The target is cytidylate kinase from Candidatus Woesearchaeota.

Target sequence: MIIAIGGKPGSGKSTVAKELAKRLGMKHYSAGDFMRKLAAERGKSLIELSKIAEKDFSIDDAIDSWLRKLAKQENDFVVDSRLAFHFIHSAVKIYLDVDLDTAAKRIFSGPVRKTETEKIRNIEALKEELKQRMESERKRYMKYYGVDIDDKSNYDLVIDTSNISAEEVVEKILRFLEERKKKF

Starting minibinder sequence: VAEEYLSEEAKTEEGKKLRAKALKKLDKIQKKGEKEGLSDKEVHKKLVEAFREYAPYYPSAFL

Predicted complex (target, then binder):
């Protein structure tokens, strides 16, 4: 069984994928880890490679090739990637959703000690950055792959993570998988 | 909670240093905006650009 976890920035995609894999005794793969490895191989920083990926589809092609090879050569893994649902047709496809305000607060809720005004400015700026990035990525993936990554009809299970913990998200997925297993 | 939603890259020692650098840059932008009398819109734009520069070290920054 292959499980593909997609979702919005700040939804907990990698955290959920890692814990789900641990609970199922399965391997975990991440597009983020692949990107870090690819950057190192090319003598570039993650920031440099991310900037290249925004304008050069060869990085997306490298991820595509990696995911396709993984699905051909391996089984019983969880992969977190915004595009894995598209490249791995046989996967159980899960989408983790989150509202923009919750996403920004999760990302910026660390040990920052600032005035309330400074916190509000940072949160609003991060919300704007997330919105712009999501719109840019959605347009890019539509142009290059002909898919809307936020179209919920692409997925077998959609979970709104805005008001629940990562542990609760994992439990919802485990129940879905158990009910799916009973149909066979 | 914040740690729970961070990418694995953000949790490395390098990622922690880069996040700290990003937070310092955000603080400098707000302080400079106050000293120079920048509008809220101008400060907001600079903060957005700073977040975009460090986006790979936030949760779910990659494909």
């Amino acid at each position: 069984m292959i499980i593909a976890i997609g979702g919005k920035p700040g939804s907990g995609k990698s955290t959920v994928a890692k814990e789900l894999a641990k609970r199922l005794g399965m391997k975990h793969y991440s597009a983020g880890d692949f990107m870090r490895k690819l950057a190192a191989e090319r003598g570039k920083s993650l920031i440099e490679l991310s900037k290249i990926a925004e304008k050069d589809f060869s990085i997306d092609d490298a991820i595509d090739s990696w995911l396709r090879k993984l699905a051909k050569q391996e089984n019983d893994f969880v992969v977190d990637s915004r595009l894995a649902f598209h490249f791995i047709h046989s996967a159980v496809k899960i989408y983790l959703d989150v509202d923009l305000d919750t996403a920004a607060k999760r990302i910026f809720s660390g040990p920052v000690r600032k005035t309330e005004t400074e916190k509000i400015r940072n949160i609003e700026a991060l919300k704007e950055e997330l919105k712009q990035r999501m719109e840019s990525e959605r347009k890019r993936y539509m142009k290059y792959y002909g898919v809307d990554i936020d179209d919920k009809s692409n997925y077998d299970l959609v979970i709104d993570t805005s008001n629940i913990s990562a542990e609760e998200v994992v439990e919802k997925i485990l129940r879905f998988l158990e009910e799916r297993k009973k149909k066979f | 909670v914040a740690e729970e939603y961070l990418s694995e890259e953000a949790k490395t020692e390098e990622g922690k240093k880069l996040r700290a650098k990003a937070l310092k840059k955000l603080d400098k932008i707000q302080k400079k905006g106050e000293k120079e009398g920048l509008s809220d819109k101008e400060v907001h734009k600079k903060l957005v650009e700073a977040f975009r520069e460090y986006a790979p070290y936030y949760p779910s920054a990659f494909l």

All structures and binding effects described here are computed estimates that only experiments could confirm.

## Step 1: positions 4 and 30

The binder substitutions p.Glu4Ile and p.Gln30Phe are predicted to weaken binding greatly relative to the parent sequence, the best design so far. In the parent, loop residue Glu4 hydrogen-bonds to target Thr15 and Ala166, and Gln30, in the first helix, to target Glu118, Arg121 and Asn122. Both replacements are nonpolar, but the variant cannot be placed reliably, so the cause is uncertain. It is discarded.

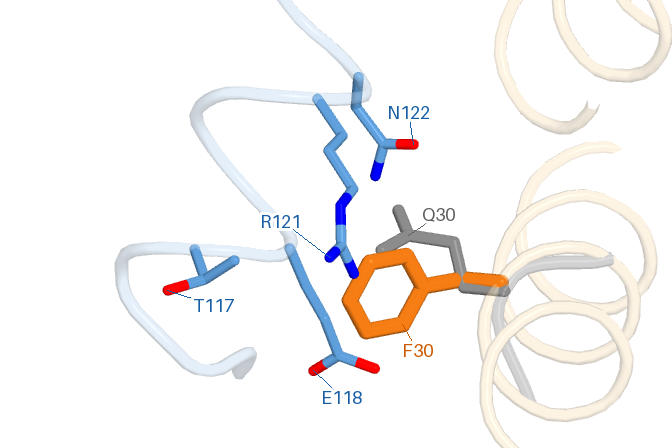
p.Gln30Phe laid onto the parent pose near target Glu118, Arg121 and Asn122, with the old side chain gray, the new one orange and target residues blue. Each close-up shows one of several predicted models, with close polar atoms joined by dashes; the text follows the consensus of the predictions, so the two can differ.

## Step 2: positions 8 and 9

Together, p.Glu8Tyr and p.Glu9Met sharply weaken predicted binding. In the binder's N-terminal loop, Glu8 forms a salt bridge with target Lys18, while Glu9 lies against target Arg36 and Leu46. Losing the salt bridge may matter, although no dependable pose emerges to show this. The parent sequence stands.

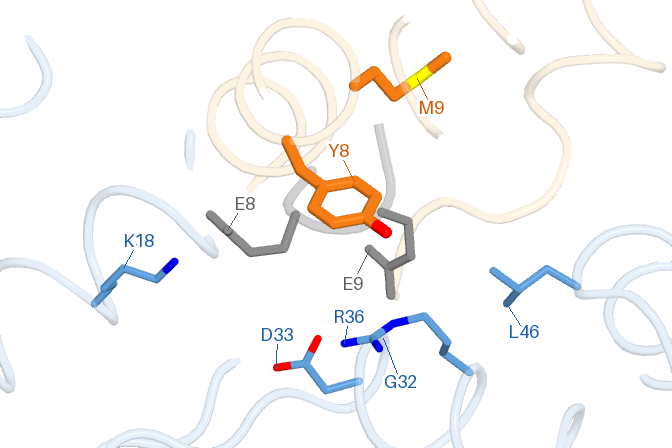
p.Glu8Tyr and p.Glu9Met laid onto the parent pose near target Lys18, Asp33, Arg36 and Leu46.

## Step 3: positions 8 and 47

With p.Glu8Arg and p.Leu47Phe, binding is predicted to weaken greatly. Arginine could repel target Lys18, and phenylalanine could crowd the second helix where binder Leu47 meets target Arg121 and Ala125. The variant's placement is too uncertain to confirm either, and it is dropped.

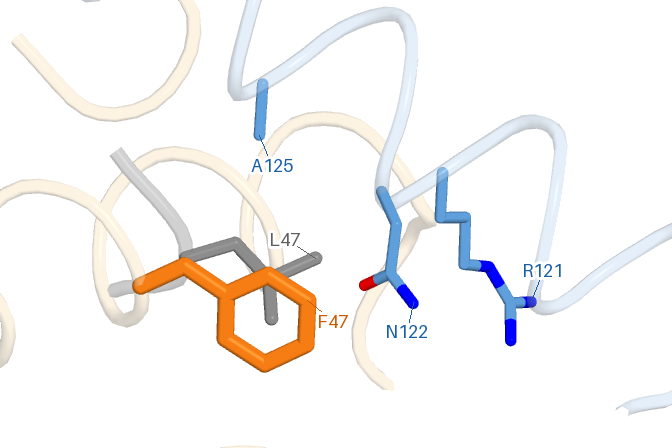
p.Leu47Phe laid onto the parent pose near target Arg121, Asn122 and Ala125.

## Step 4: positions 8, 27 and 51

Combining p.Glu8Asn, p.Asp27Glu and p.Phe51Met is predicted to weaken binding severely. The changes remove the charge facing target Lys18, lengthen the acid paired with target Lys114, and replace a ring nestled among target Phe108, Ala125 and Leu126. Without a credible pose their effects cannot be separated, and none is kept.

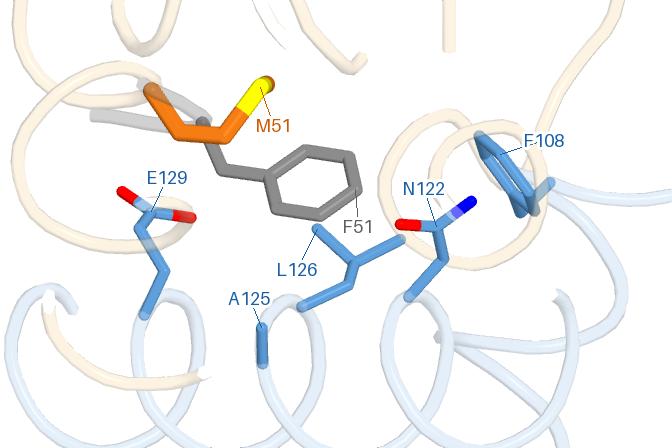
p.Phe51Met laid onto the parent pose near target Phe108, Ala125, Leu126 and Glu129.

## Step 5: positions 9, 55 and 60

The substitutions p.Glu9Leu, p.Ala55Glu and p.Ser60Gln leave predicted binding essentially unchanged. Binder Leu9 still touches target Leu46 and removes a negative charge near target Asp33. In the second helix, Glu55 gains a salt bridge to target Arg133, but Gln60 loses the serine's contact with target Pro9. Gains and losses may cancel, and the parent sequence remains.

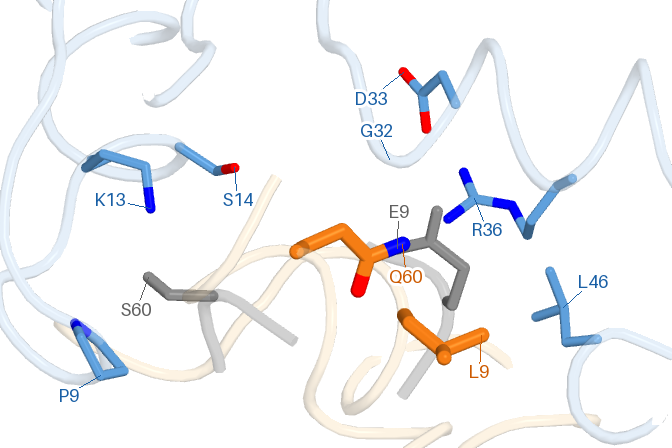
p.Ser60Gln and p.Glu9Leu near target Pro9, Lys13, Asp33 and Leu46.

## Step 6: positions 8 and 30

For p.Glu8Asp with p.Gln30Arg, little change in binding is predicted. Binder Asp8 preserves the salt bridge to target Lys18, which suggests that the earlier replacements here suffered from lacking a negative charge. Binder Arg30 keeps the hydrogen bond to target Asn122 but approaches the similarly charged target Lys114. Neither is adopted.

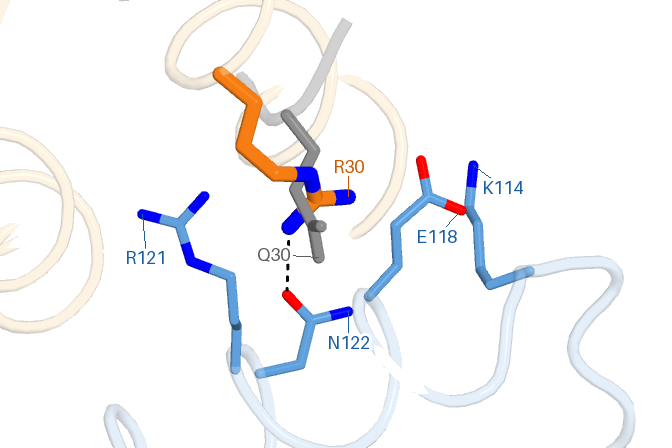
p.Gln30Arg near target Lys114, Glu118, Arg121 and Asn122.

## Step 7: positions 5, 52 and 63

Introducing p.Tyr5Leu, p.Arg52Val and p.Leu63Ala is predicted to weaken binding markedly. In the parent, Tyr5 rests on target Ser11 and Gly12 and hydrogen-bonds to target Arg106, Arg52 hydrogen-bonds to target Gln132, and Leu63 touches target Tyr141. The smaller, nonpolar replacements plausibly forfeit these interactions, though no reliable complex is obtained. The variant is set aside.

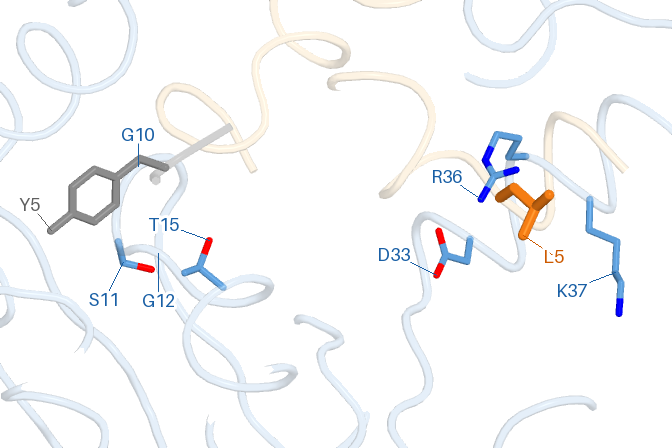
p.Tyr5Leu laid onto the parent pose near target Gly10, Ser11, Gly12 and Thr15.

## Step 8: positions 30 and 59

The pair p.Gln30Asn and p.Pro59Phe is predicted to strengthen binding. Late in the binder's second helix, Pro59 leans on target Ile107, whereas Phe59 also reaches target Pro9, Leu130 and Arg133. Binder Asn30 retains only the hydrogen bond to target Asn122, and binder Arg52 gains a salt bridge to target Glu129. The ring's broader packing on a largely nonpolar surface is a plausible cause, although it is not tested alone. This variant becomes the parent sequence.

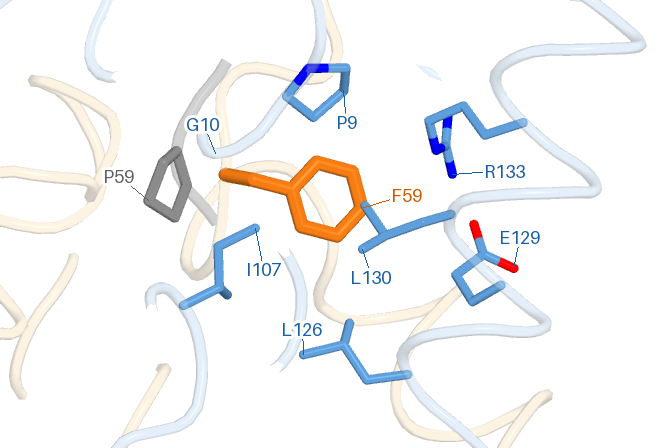
p.Pro59Phe near target Pro9, Ile107, Leu130 and Arg133.

## Step 9: positions 44, 49 and 63

Adding p.His44Phe, p.Glu49Lys and p.Leu63Ile weakens predicted binding. Binder Phe44 keeps the histidine's neighbours, including target Glu124 and Glu128, and position 49 stays clear of the target. The binder's terminal isoleucine gains contacts with target Met35, Ile63 and the Arg82 backbone, but its Arg52 loses the salt bridge. The contacts offer no clear explanation, and the changes are discarded.

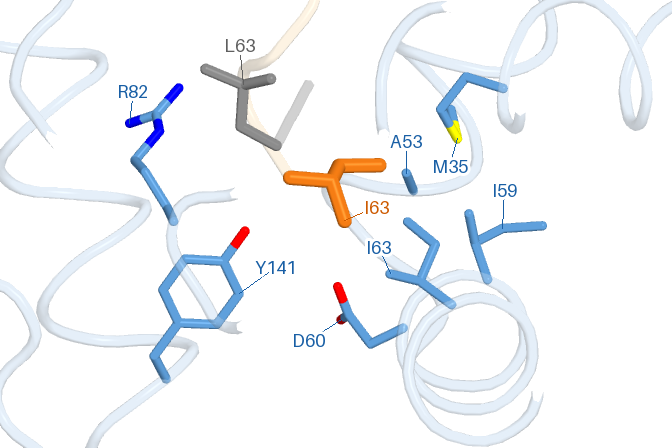
p.Leu63Ile near target Met35, Ile63, Arg82 and Tyr141.

## Step 10: positions 34 and 51

With p.Glu34Gln and p.Phe51Leu, weaker binding is predicted. Binder Gln34, in the first helix, removes a like-charge approach to target Glu118 but makes no lasting contact. Binder Leu51 keeps most of the ring's packing while losing target Asn122, and the salt bridge from binder Arg52 again disappears. These losses may contribute, and the parent sequence is retained.

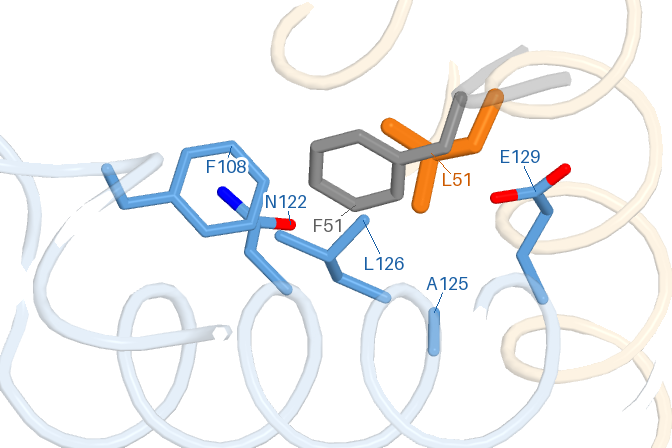
p.Phe51Leu near target Phe108, Asn122, Ala125 and Leu126.

## Step 11: positions 4 and 51

The combination of p.Glu4Leu and p.Phe51Leu is predicted to leave binding much as it is. Binder Leu4 keeps the backbone hydrogen bond to target Thr15 but lets go of target Ala166. Binder Leu51 still meets target Ala125, Leu126 and Glu129, though no longer Phe108 or Asn122. Leucine thus seems tolerable here and may not alone explain step 10. Neither substitution is carried forward.

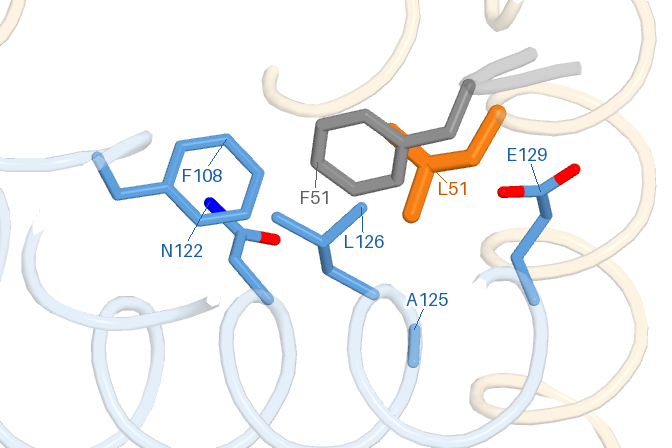
p.Phe51Leu beside target Phe108, Ala125, Leu126 and Glu129.

## Step 12: positions 2, 56 and 63

Together, p.Ala2Arg, p.Pro56Ala and p.Leu63His are predicted to strengthen binding. The binder shifts, and its Arg2 meets target Ser165. Binder Ala56 exchanges the proline's packing on target Leu46 and Ile47 for a backbone hydrogen bond to target Ser50. Where binder Leu63 only grazes the target, His63 hydrogen-bonds to target Asp60 and, through its backbone, to target Ser81 and Arg82. Binder Tyr5 also gains hydrogen bonds to the backbone of target Ile164 and Ser165. Better polar pairing may underlie the gain, and all three substitutions enter the parent sequence.

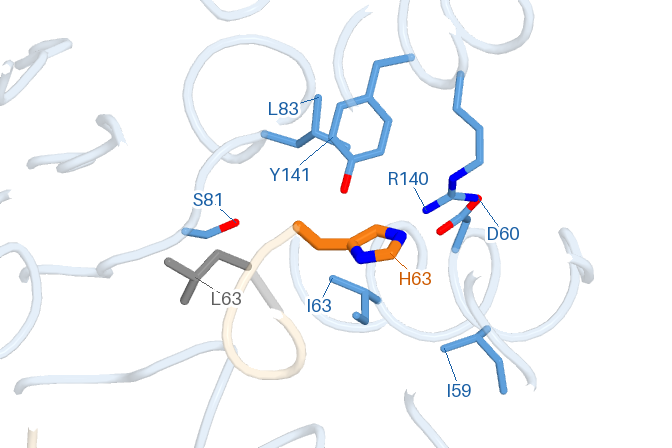
p.Leu63His near target Asp60, Ile63, Ser81 and Tyr141.

## Step 13: positions 22, 23 and 59

The set p.Ala22Phe, p.Leu23Asp and p.Phe59Gln is predicted to weaken binding. In the first helix, Phe22 touches target Phe108 as alanine does, but Asp23 gives up the leucine's packing on target Phe108 and Val112. In a shifted pose, binder Gln59 hydrogen-bonds to target Arg133 yet loses target Leu130, Met134 and Glu137. Polar groups probably suit these greasy surfaces poorly, and the variant is dropped.

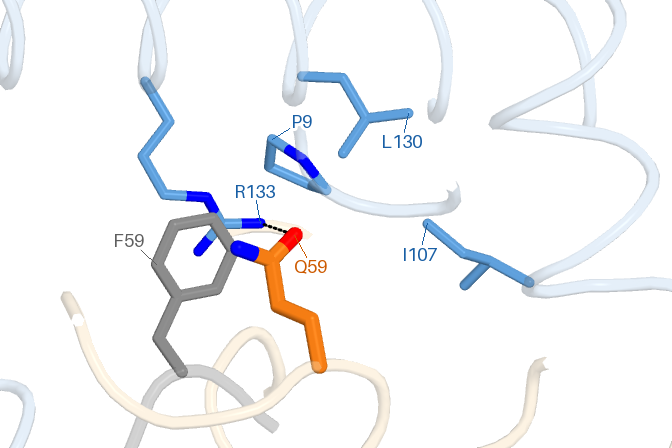
p.Phe59Gln near target Pro9, Leu130 and Arg133, with the parent binder laid onto the new pose.

## Step 14: positions 56 and 59

Predicted binding weakens with p.Ala56Ile and p.Phe59Trp. Binder Ile56 contacts target Ile47 but loses the hydrogen bond to target Ser50. Binder Trp59 leaves the phenylalanine's site around target Leu130 for target Met35, perhaps because the larger ring fits badly. The parent sequence stays in place.

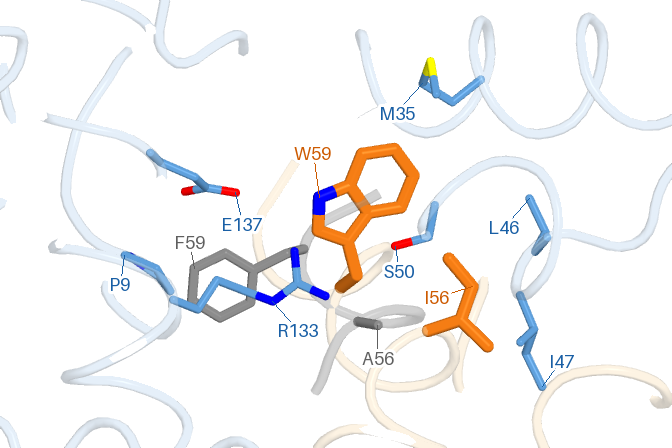
p.Phe59Trp and p.Ala56Ile near target Pro9, Met35, Ile47 and Ser50.

## Step 15: positions 1 and 26

The substitutions p.Val1Tyr and p.Leu26Phe are predicted to weaken binding greatly. The binder's first residue moves from target Lys105 and Arg106 to Gly110 and Pro111, and its Phe26 adds target Leu126 to the leucine's partners, Phe108 and Asn122. Elsewhere, binder Glu14 loses its hydrogen bonds to the backbone of target Leu46 and Ile47. Added bulk may disturb the wider fit, and neither change is kept.

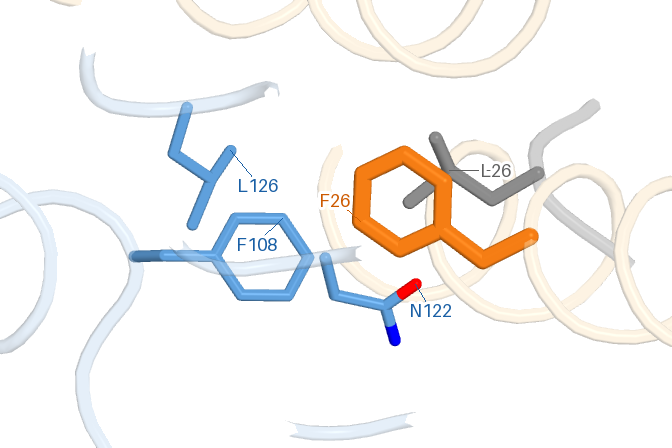
p.Leu26Phe near target Phe108, Asn122 and Leu126.

## Step 16: positions 19, 53 and 59

With p.Arg19Leu, p.Glu53Val and p.Phe59Leu, a large weakening of binding is predicted. Binder Leu19 loses the arginine's contact with target Phe108 and its hydrogen bond to the target Ser109 backbone, while Val53 only brushes target Ile47. Binder Leu59, like tryptophan, moves to target Met35, suggesting that this site needs the right shape as well as hydrophobicity. The variant is discarded.

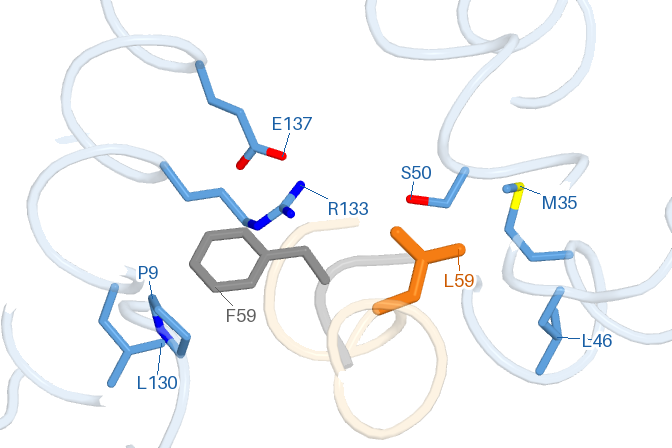
p.Phe59Leu near target Pro9, Met35, Leu130 and Arg133.

## Step 17: positions 2 and 56

Pairing p.Arg2Asn with p.Ala56Glu is predicted to weaken binding drastically. In the parent, Arg2 touches target Ser165 and Ala56 lies close enough to target Ser50 for a backbone hydrogen bond. A larger, charged residue may not fit there, but no trustworthy pose is available to check. The parent sequence stands.

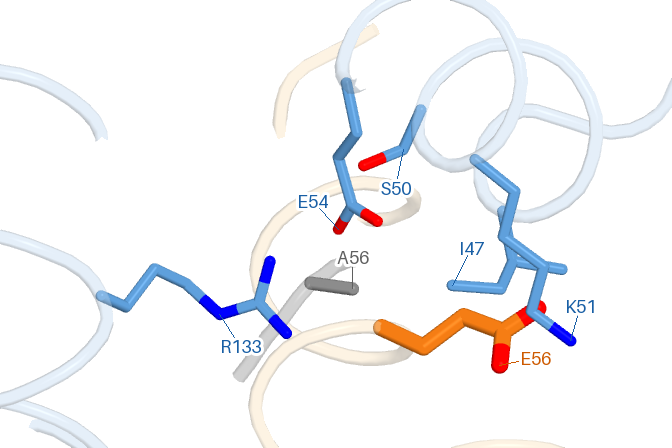
p.Ala56Glu laid onto the parent pose near target Ile47, Ser50, Lys51 and Glu54.

## Step 18: positions 4 and 6

For p.Glu4Tyr with p.Leu6Ile, predicted binding is about the same. Binder Tyr4 gives up the hydrogen bonds to target Thr15 and Ala166, and Ile6 remains as peripheral as leucine. New contacts from binder Phe62 to target Gly7 and Lys8 may compensate. Neither substitution is adopted.

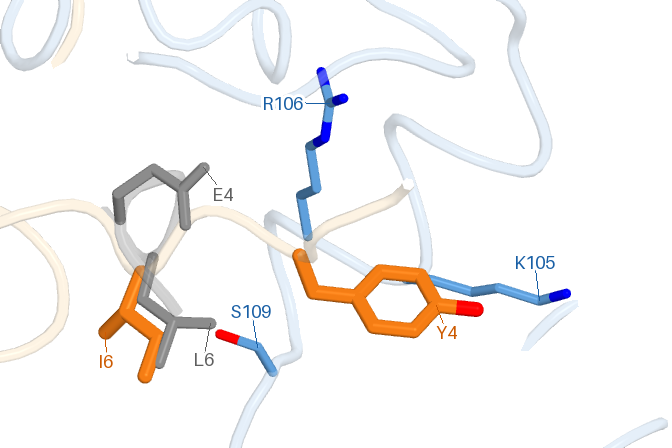
p.Glu4Tyr and p.Leu6Ile near target Lys105, Arg106 and Ser109, with the parent binder laid onto the new pose.

## The final design and the target's preferences

The best design comes from step 12 and carries p.Ala2Arg, p.Gln30Asn, p.Pro56Ala, p.Pro59Phe and p.Leu63His. It has a confidently modelled interface and is predicted to bind far more strongly than the starting design.

Final sequence: VREEYLSEEAKTEEGKKLRAKALKKLDKINKKGEKEGLSDKEVHKKLVEAFREYAAYYFSAFH

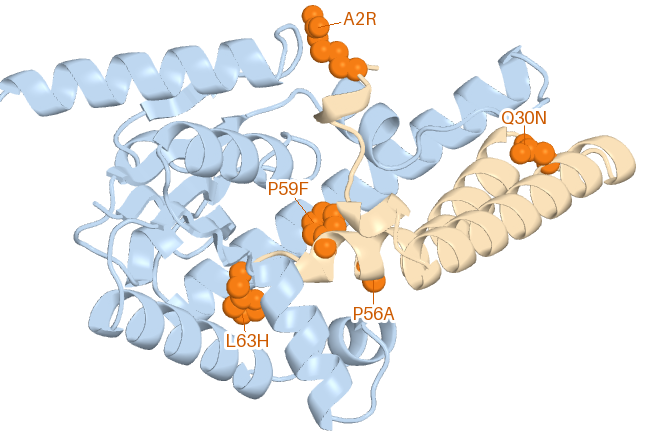
The final complex, with the target pale blue, the binder pale orange and side chains that differ from the start as orange spheres.

Because every step combines substitutions, preferences at single positions are inferences. The predictions favor a nonpolar core, with binder Leu23, Leu26 and Phe51 around target Phe108, binder Leu47 and Val48 against target Ala125, and binder Phe59 among target Pro9, Leu130 and Met134.

Around this core, they favor matched polar groups. Binder Asp27 and Arg52 pair with target Lys114 and Glu129, binder Asn30 and His63 hydrogen-bond to target Asn122 and Asp60, and binder Tyr5, Glu14 and Arg19 engage the target backbone. A small residue appears to suit binder position 56, and an acid position 8, although its salt bridge is not evident in the final model. Position 4 is more permissive.

The predictions disfavor variants with a charge at binder position 23, added bulk at 26, 47 or 56, or glutamine, leucine or tryptophan at 59. Extra local contacts seem to offer little when hydrogen bonds or salt bridges are lost elsewhere.